Interviewer: A cysteine on a helix of the aprataxin-like protein from Schizosaccharomyces pombe marks our site. The target sequence is: MSVHKTNDAFKVLMNSAKEPIVEDIPKKYRKQSFRDNLKVYIESPESYKNVIYYDDDVVLVRDMFPKSKMHLLLMTRDPHLTHVHPLEIMMKHRSLVEKLVSYVQGDLSGLIFDEARNCLSQQLTNEALCNYIKVGFHAGPSMNNLHLHIMTLDHVSPSLKNSAHYISFTSPFFVKIDTPTSNLPTRGTLTSLFQEDLKCWRCGETFGRHFTKLKAHLQEEYDDWLDKSVSM

The starting nanobody is: QLQLVETGGGLVKPGGSLRLSCVVSGFASIFYREAWVRQAPGKELEWVSSIGSGGSRAYYEDSVKGRFTISTDNAKNTLYLQMSSLKPEDTAVYYCARINIFNGKPVYWGQGTQVTVSS

Structure prediction before any mutation:
């Protein structure tokens, strides 16, 4: 059930609304416009079941192709900012950065933790989850509308399909929302990242370019983390 | 695994200065604030100072305001506490800590570094 900050009548409408709009991206001919696939969520969030929260300022939506067990996108609805590059947002639009951080730490924290438990395990405490959720932008996003990734650290997902997916979330290409402006990446530091050997984000073990072995290892690391986290 | 290692403690005369450092390794969560806490002999843990994610806003316990400065260097994964105008009552083991933003309680801390202010 999506959480909504409007009046009770709107909550009832949202819960009873039929979904006339397909959540899946229309297949082949939409590929030429796929960079705008997130636009519908900020224009008509009420029409999509994978939107779990919206108000006049932001939308929180489940990624259709999650790269971890939980993978959410927090998007500004501001038409002046939604097409601004995330590095420019981080450098020049600090009020939006602070607003997004405030949403994650405050109004949305309960929804995020509930979603993480739904995706991972109902036995996980908020304290365990605090150490297992990362929040950031891609330095070179493939989608045009600005979206902040809120995701668990595991990277255990059928939608994690290649080395580039993994590296994009486990290298400096993933710019944490709390990165100071002085530490933001430059173009030159990003281009070599995708040619480096694969390395487990948790234990540091390396796998060369063997993505299938990395995926199997990530499952083992997740199982170990979960066992330790729920036994505490 | 999150690990916190404090350094920079020592013996200093009243009115002197020290700079504490805390090297952080492992995952840093947006749901925690970086903080310094201290424990004087025979006393409970006392919160000293906190800083928001990305070094945004610093907070200080009343008795250290104007004398202590908290800061971060994210390039080195290091939290600092610059202490000046030190007093004997500042004598304590100082811990680098992570504070849960929802309840204000320390969740993780290092082994601590001893600060002794004595003539």

Designer: Every structure here is computed, and each effect reflects a modelled interface rather than a measurement. Numbering is sequential along each chain, without an antibody scheme, and all swaps are in the nanobody.

Interviewer: We begin with Phe31→Met + Gly54→Asn + Ile101→Asn + Phe102→Gly. In CDR1, Phe31 nestles among target Val104, Phe113, Cys130 and Ile133. In CDR3, Ile101 meets target Gln105, and Phe102 covers target Ser109 and Phe113. A help, a hindrance, or neither?

Designer: A large predicted hindrance. No reliable pose emerges. Losing so much hydrophobic surface is a plausible cause, though no single swap can be blamed.

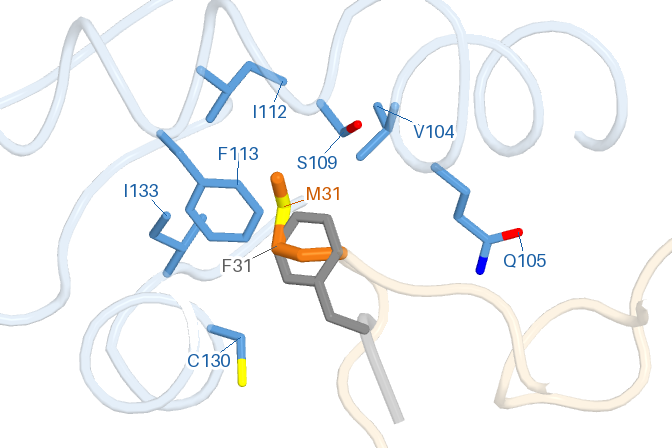
Phe31→Met near target Val104, Phe113 and Cys130, with the old side chain gray, the new orange and target residues blue. Only one of the repeated predictions is pictured each time, with dashes for its possible hydrogen bonds; some don't hold up in repeat predictions, and the text doesn't count them.

Interviewer: Take Ala28→Thr + Ser53→Pro + Phe102→Leu. Ala28 has no stable contact, and Ser53, in CDR2, grazes target Gln105 and Asp178. Weaker binding than the current lead, or stronger?

Designer: Probably neither; the predictions are roughly equal. Thr28 hydrogen-bonds to target Lys176, while Leu102 keeps target Phe113 but loses Ser109. Gains and losses may cancel.

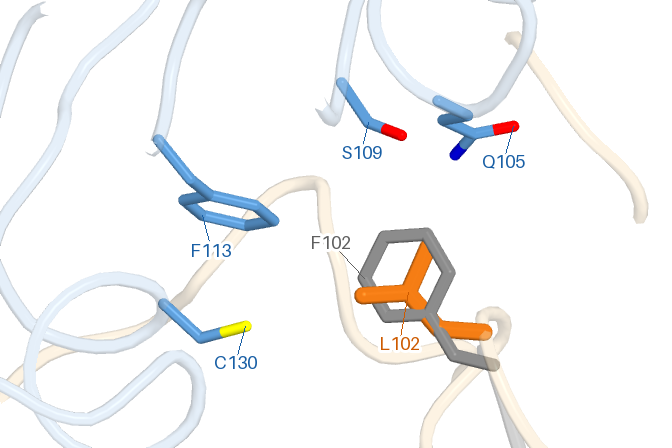
Phe102→Leu beside target Ser109 and Phe113.

Interviewer: Does Phe27→Val + Phe31→Thr + Tyr32→Asn + Tyr108→Gln weaken the interaction? Phe27 rests on target Asn131, Ile133, Lys134 and Leu153, and both tyrosines hydrogen-bond to that asparagine.

Designer: Yes, the predicted interaction weakens greatly, leaving no dependable pose. These smaller side chains probably cannot cover the surface the aromatic rings do.

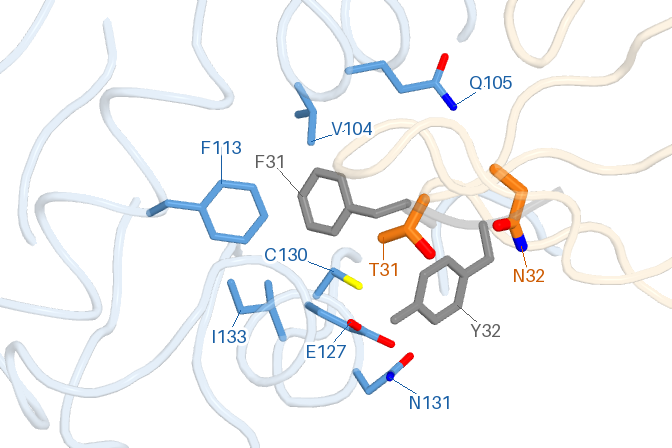
Phe31→Thr + Tyr32→Asn near target Phe113, Cys130 and Asn131.

Interviewer: Is binding better with Ser53→Pro + Asn100→Ile + Phe102→Leu + Pro106→Ile? Neither Asn100 nor Pro106, both in CDR3, holds onto the target.

Designer: No, it is modelled as about the same. The pose shifts, Ile100 lies against target Asn126, Glu127 and Cys130, and binder Lys105 forms a salt bridge with that glutamate. Binder Ile30 leaves target Val101, perhaps offsetting those gains.

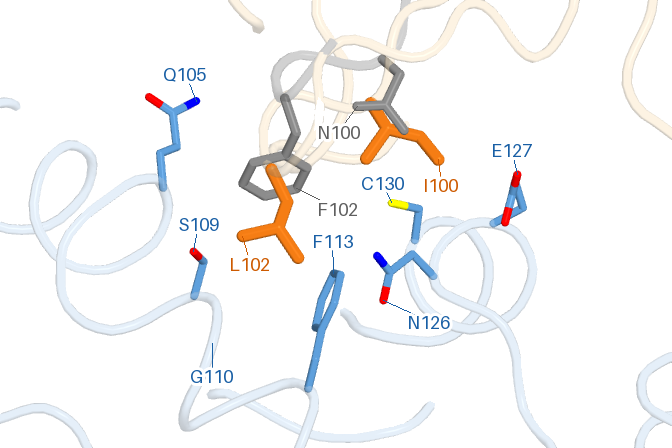
Phe102→Leu + Asn100→Ile near target Phe113, Asn126 and Glu127.

Interviewer: Your verdict on Ile30→Trp + Phe31→Arg + Gly54→Arg + Tyr108→Gln? Ile30 sits against target Val101 and Val135, its backbone hydrogen-bonded to target Gln105.

Designer: A severe hindrance in the prediction, with no trustworthy placement. A bulky tryptophan and a charged arginine plausibly fit poorly in the hydrophobic patch, though the other swaps may contribute.

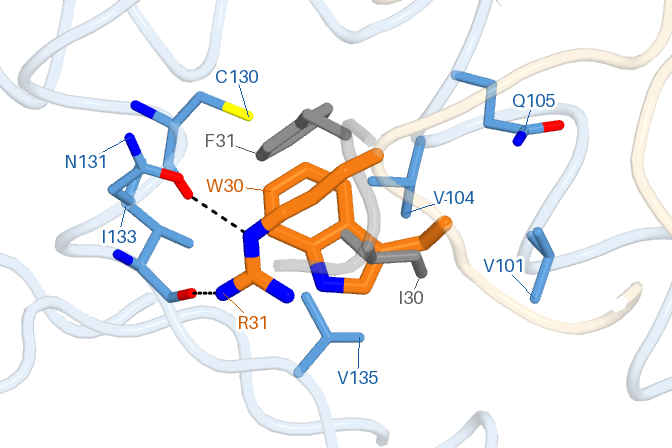
Ile30→Trp + Phe31→Arg near target Val101, Val104 and Val135.

Interviewer: Would Arg57→Lys + Ile101→Leu + Phe102→Leu bind more weakly or more strongly? Arg57 has no regular partner; the other two touch target Gln105, Ser109 and Phe113.

Designer: More weakly, the prediction says. Leu101 still meets target Gln105, Leu102 retains target Phe113, and CDR2 even gains contacts, so the contacts don't readily explain the drop.

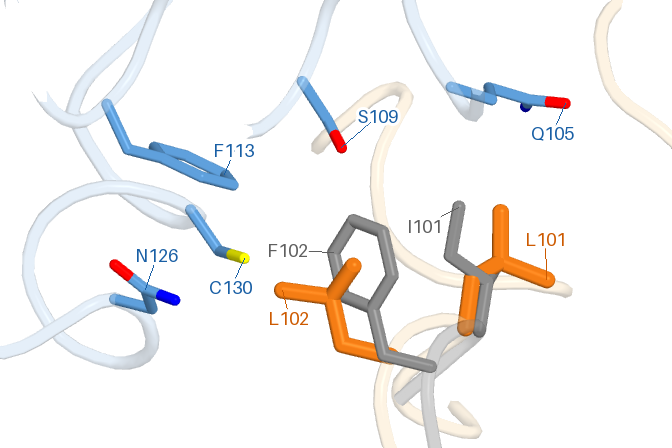
Phe102→Leu + Ile101→Leu beside target Gln105, Ser109 and Phe113.

Interviewer: Does Phe27→Thr + Val107→Tyr + Tyr108→His weaken the interaction? Phe27 and Tyr108 share target Asn131, while Val107 brushes target Glu127.

Designer: No, the computed interaction is essentially unaffected. Thr27 only skims target Lys176, and the other two make no lasting contact. New hydrogen bonds elsewhere, to target Gln105 and Arg94, may compensate.

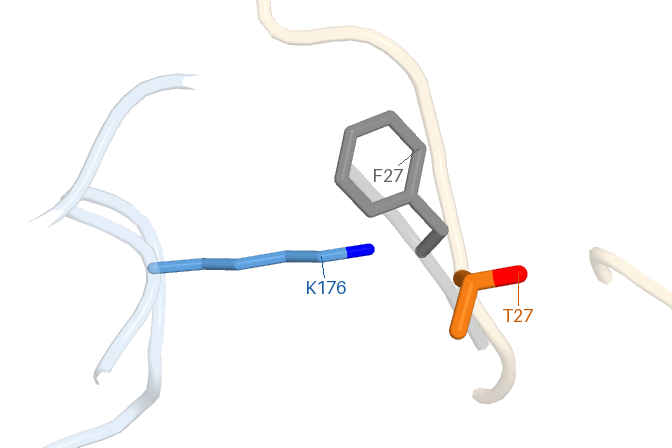
Phe27→Thr near target Lys176, with the old binder overlaid on the new pose.

Interviewer: Is binding better with Arg57→Asp + Phe102→Arg + Pro106→Ile + Val107→Ala? Of these, only Phe102 makes substantial contact, with target Ser109 and Phe113.

Designer: No, predicted binding is about the same. In a shifted pose, Arg102 hydrogen-bonds to target Ser109 and lies on Phe113, as arginine often does with aromatic rings. Asp57 approaches target Glu98, where like charges may cost something.

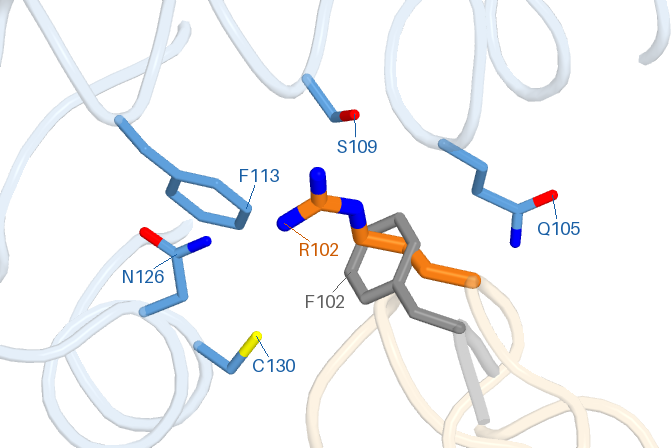
Phe102→Arg beside target Ser109 and Phe113.

Interviewer: Phe27→Glu + Ser53→Lys + Ile101→Ala + Phe102→Tyr alters residues meeting target Asn131, Asp178, Gln105 and Phe113, respectively. Help, hindrance, or neither?

Designer: Neither, really, as modelled. Lys53 forms a salt bridge with target Asp178, Ala101 keeps target Gln105, and Tyr102 spans target Phe113 and Asn126. Glu27 hardly touches anything, again suggesting that ring is dispensable.

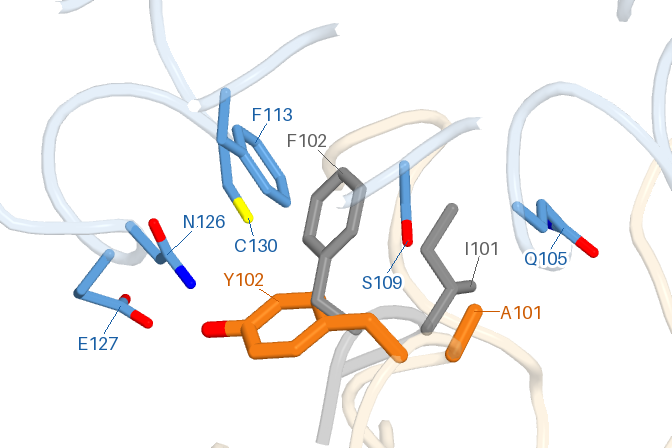
Phe102→Tyr + Ile101→Ala near target Gln105, Phe113 and Asn126, with the old binder overlaid on the new pose.

Interviewer: In Gly54→Val + Gly55→Thr + Phe102→Leu, Gly54 initially grazes target Asp178 and Gly55 has no partner. Weaker or stronger?

Designer: Stronger, by prediction, so this replaces the starting design as the current lead. Val54 presses against target Val101 and Asp178, Thr55 against target Glu98, and Leu102 against target Phe113 and Asn126. Earlier sets containing Leu102 bring no gain, so the likelier cause is CDR2 filling space the glycines leave empty.

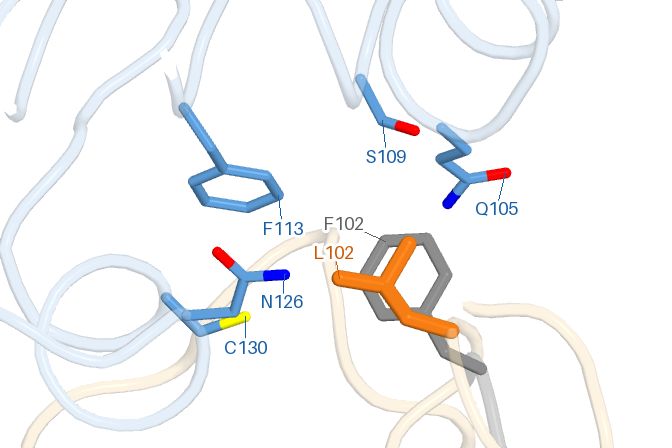
Phe102→Leu near target Phe113 and Asn126.

Interviewer: Does Ala28→Ser + Arg33→Lys + Ile99→Val weaken that lead's interaction? None of the three consistently touches the target.

Designer: No, the modelled interaction is essentially unchanged. Ser28 just brushes target Lys176 and Asp178. These conservative swaps probably lie too far toward the periphery to matter here.

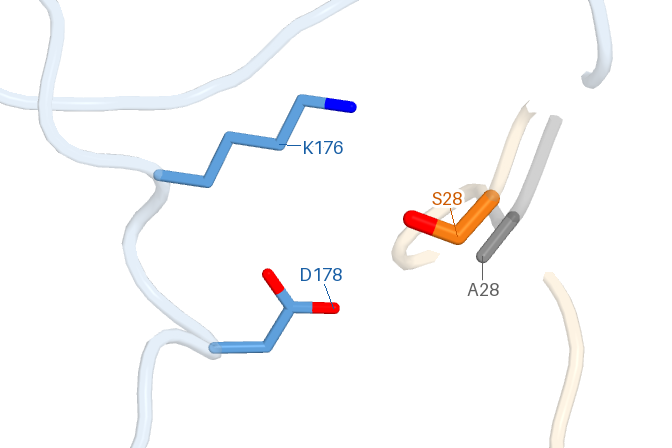
Ala28→Ser near target Lys176 and Asp178.

Interviewer: Is binding better with Ala28→Ser + Gly52→Thr + Asn100→Ile? Only Asn100 reaches the target, lightly, at Cys130.

Designer: No, it is expected to be about the same. Ile100 again covers target Asn126, Glu127 and Cys130, while Ser28 and Thr52 find no partner. Extra contacts evidently don't guarantee a predicted gain.

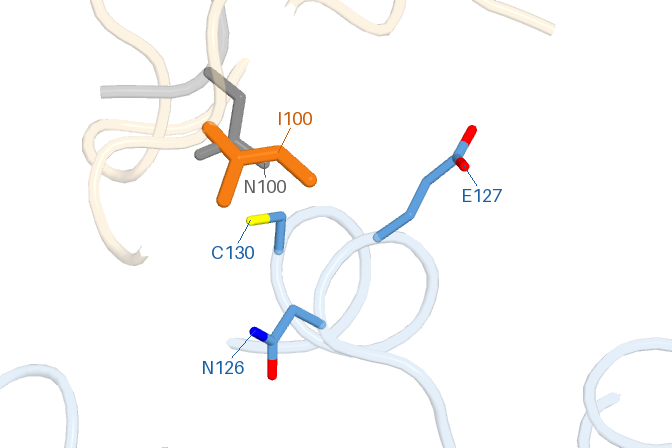
Asn100→Ile beside target Asn126, Glu127 and Cys130.

Interviewer: And your verdict on Gly52→Thr + Ser53→Pro + Ala58→Ile + Asn100→Ile? In the current lead, those three CDR2 residues lack stable contacts.

Designer: A predicted help, and all four carry forward. Ile100 sits as before, the Pro53 backbone hydrogen-bonds to target Gln105, and binder Thr55 gains target Val101. Thr52 grazes target Gln105, and Ile58 stays clear. Proline may steady the remodelled loop, but it also appears in two neutral trials, so the combination gets the credit.

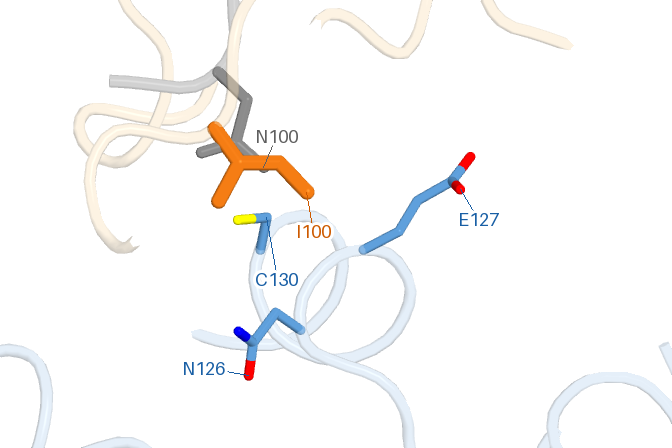
Asn100→Ile with target Asn126, Glu127 and Cys130.

Interviewer: Would Ala28→Ser + Ile99→Val + Gly104→Asn be weaker or stronger? Ala28 now skims target Asp178; the other two have no regular contact.

Designer: Stronger, according to the prediction, making this the current lead. The contacts don't explain it: none is gained, and binder Ile30 loses target Val104. Binder Asn104 might influence the shape of CDR3, but that is conjecture.

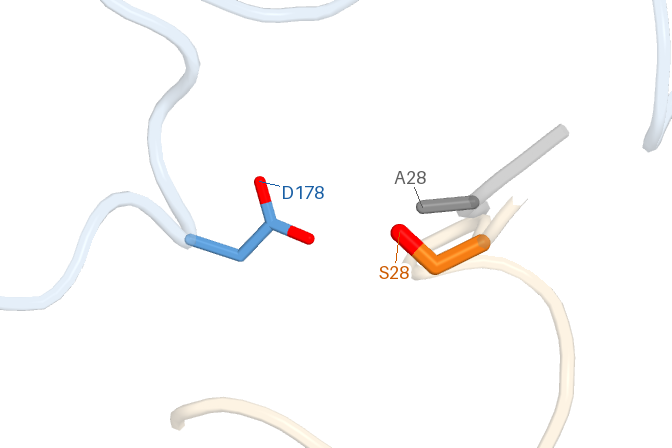
Ala28→Ser near target Asp178.

Interviewer: Does Val54→Gly + Asn103→Asp + Pro106→Ile weaken the interaction? Val54 rests on target Val101 and Asp178, and Asn103 brushes target Asn126.

Designer: Yes, it weakens the predicted interaction. Asp103 hydrogen-bonds to target Asn126, but Gly54 makes only glancing contact, and binder Thr55 loses target Glu98 and its bond to Gln105. That suggests valine helps seat CDR2, though the swap isn't isolated.

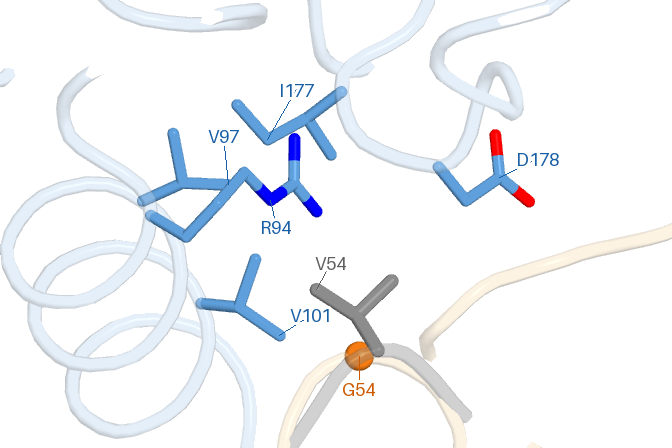
Val54→Gly near target Val101 and Asp178.

Interviewer: Which design comes out best overall?

Designer: The current lead, carrying Ala28→Ser + Gly52→Thr + Ser53→Pro + Gly54→Val + Gly55→Thr + Ala58→Ile + Ile99→Val + Asn100→Ile + Phe102→Leu + Gly104→Asn. It has a confidently modelled interface and is predicted to bind far better than the start: QLQLVETGGGLVKPGGSLRLSCVVSGFSSIFYREAWVRQAPGKELEWVSSITPVTSRIYYEDSVKGRFTISTDNAKNTLYLQMSSLKPEDTAVYYCARVIILNNKPVYWGQGTQVTVSS

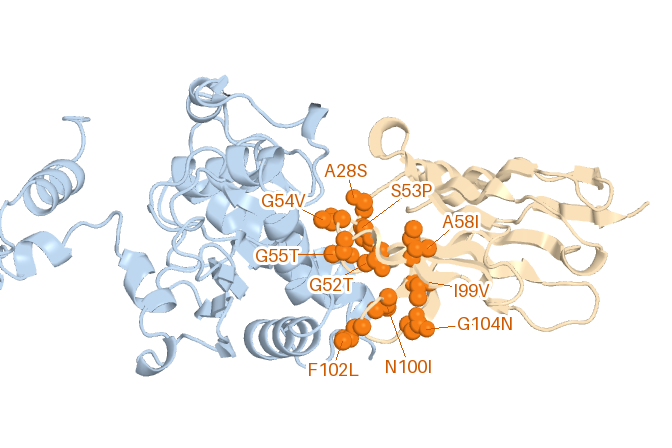
The final complex, target pale blue and binder pale orange, with side chains that differ from the start as orange spheres.

Interviewer: So what does this target want from a binder?

Designer: The predictions favor hydrophobic anchors in CDR1: Ile30 against target Val135 and Ile177, and Phe31 among target Val104, Phe113, Cys130 and Ile133, with neighbouring Tyr32 bonding to target Asn131. In CDR2, they favor compact, branched Val54 and Thr55 over target Val101, with Thr55 and the Pro53 backbone bonding to target Gln105. In CDR3, Ile100 covers target Cys130 and Ile101 meets target Gln105. Position 102 appears to accept various side chains large enough to reach target Phe113, and positions 27 and 108 look tolerant.

They argue against returning position 54 to glycine, stripping aromatics wholesale, and especially replacing Phe31. Every variant that loses its pose changes that residue, although always alongside other swaps.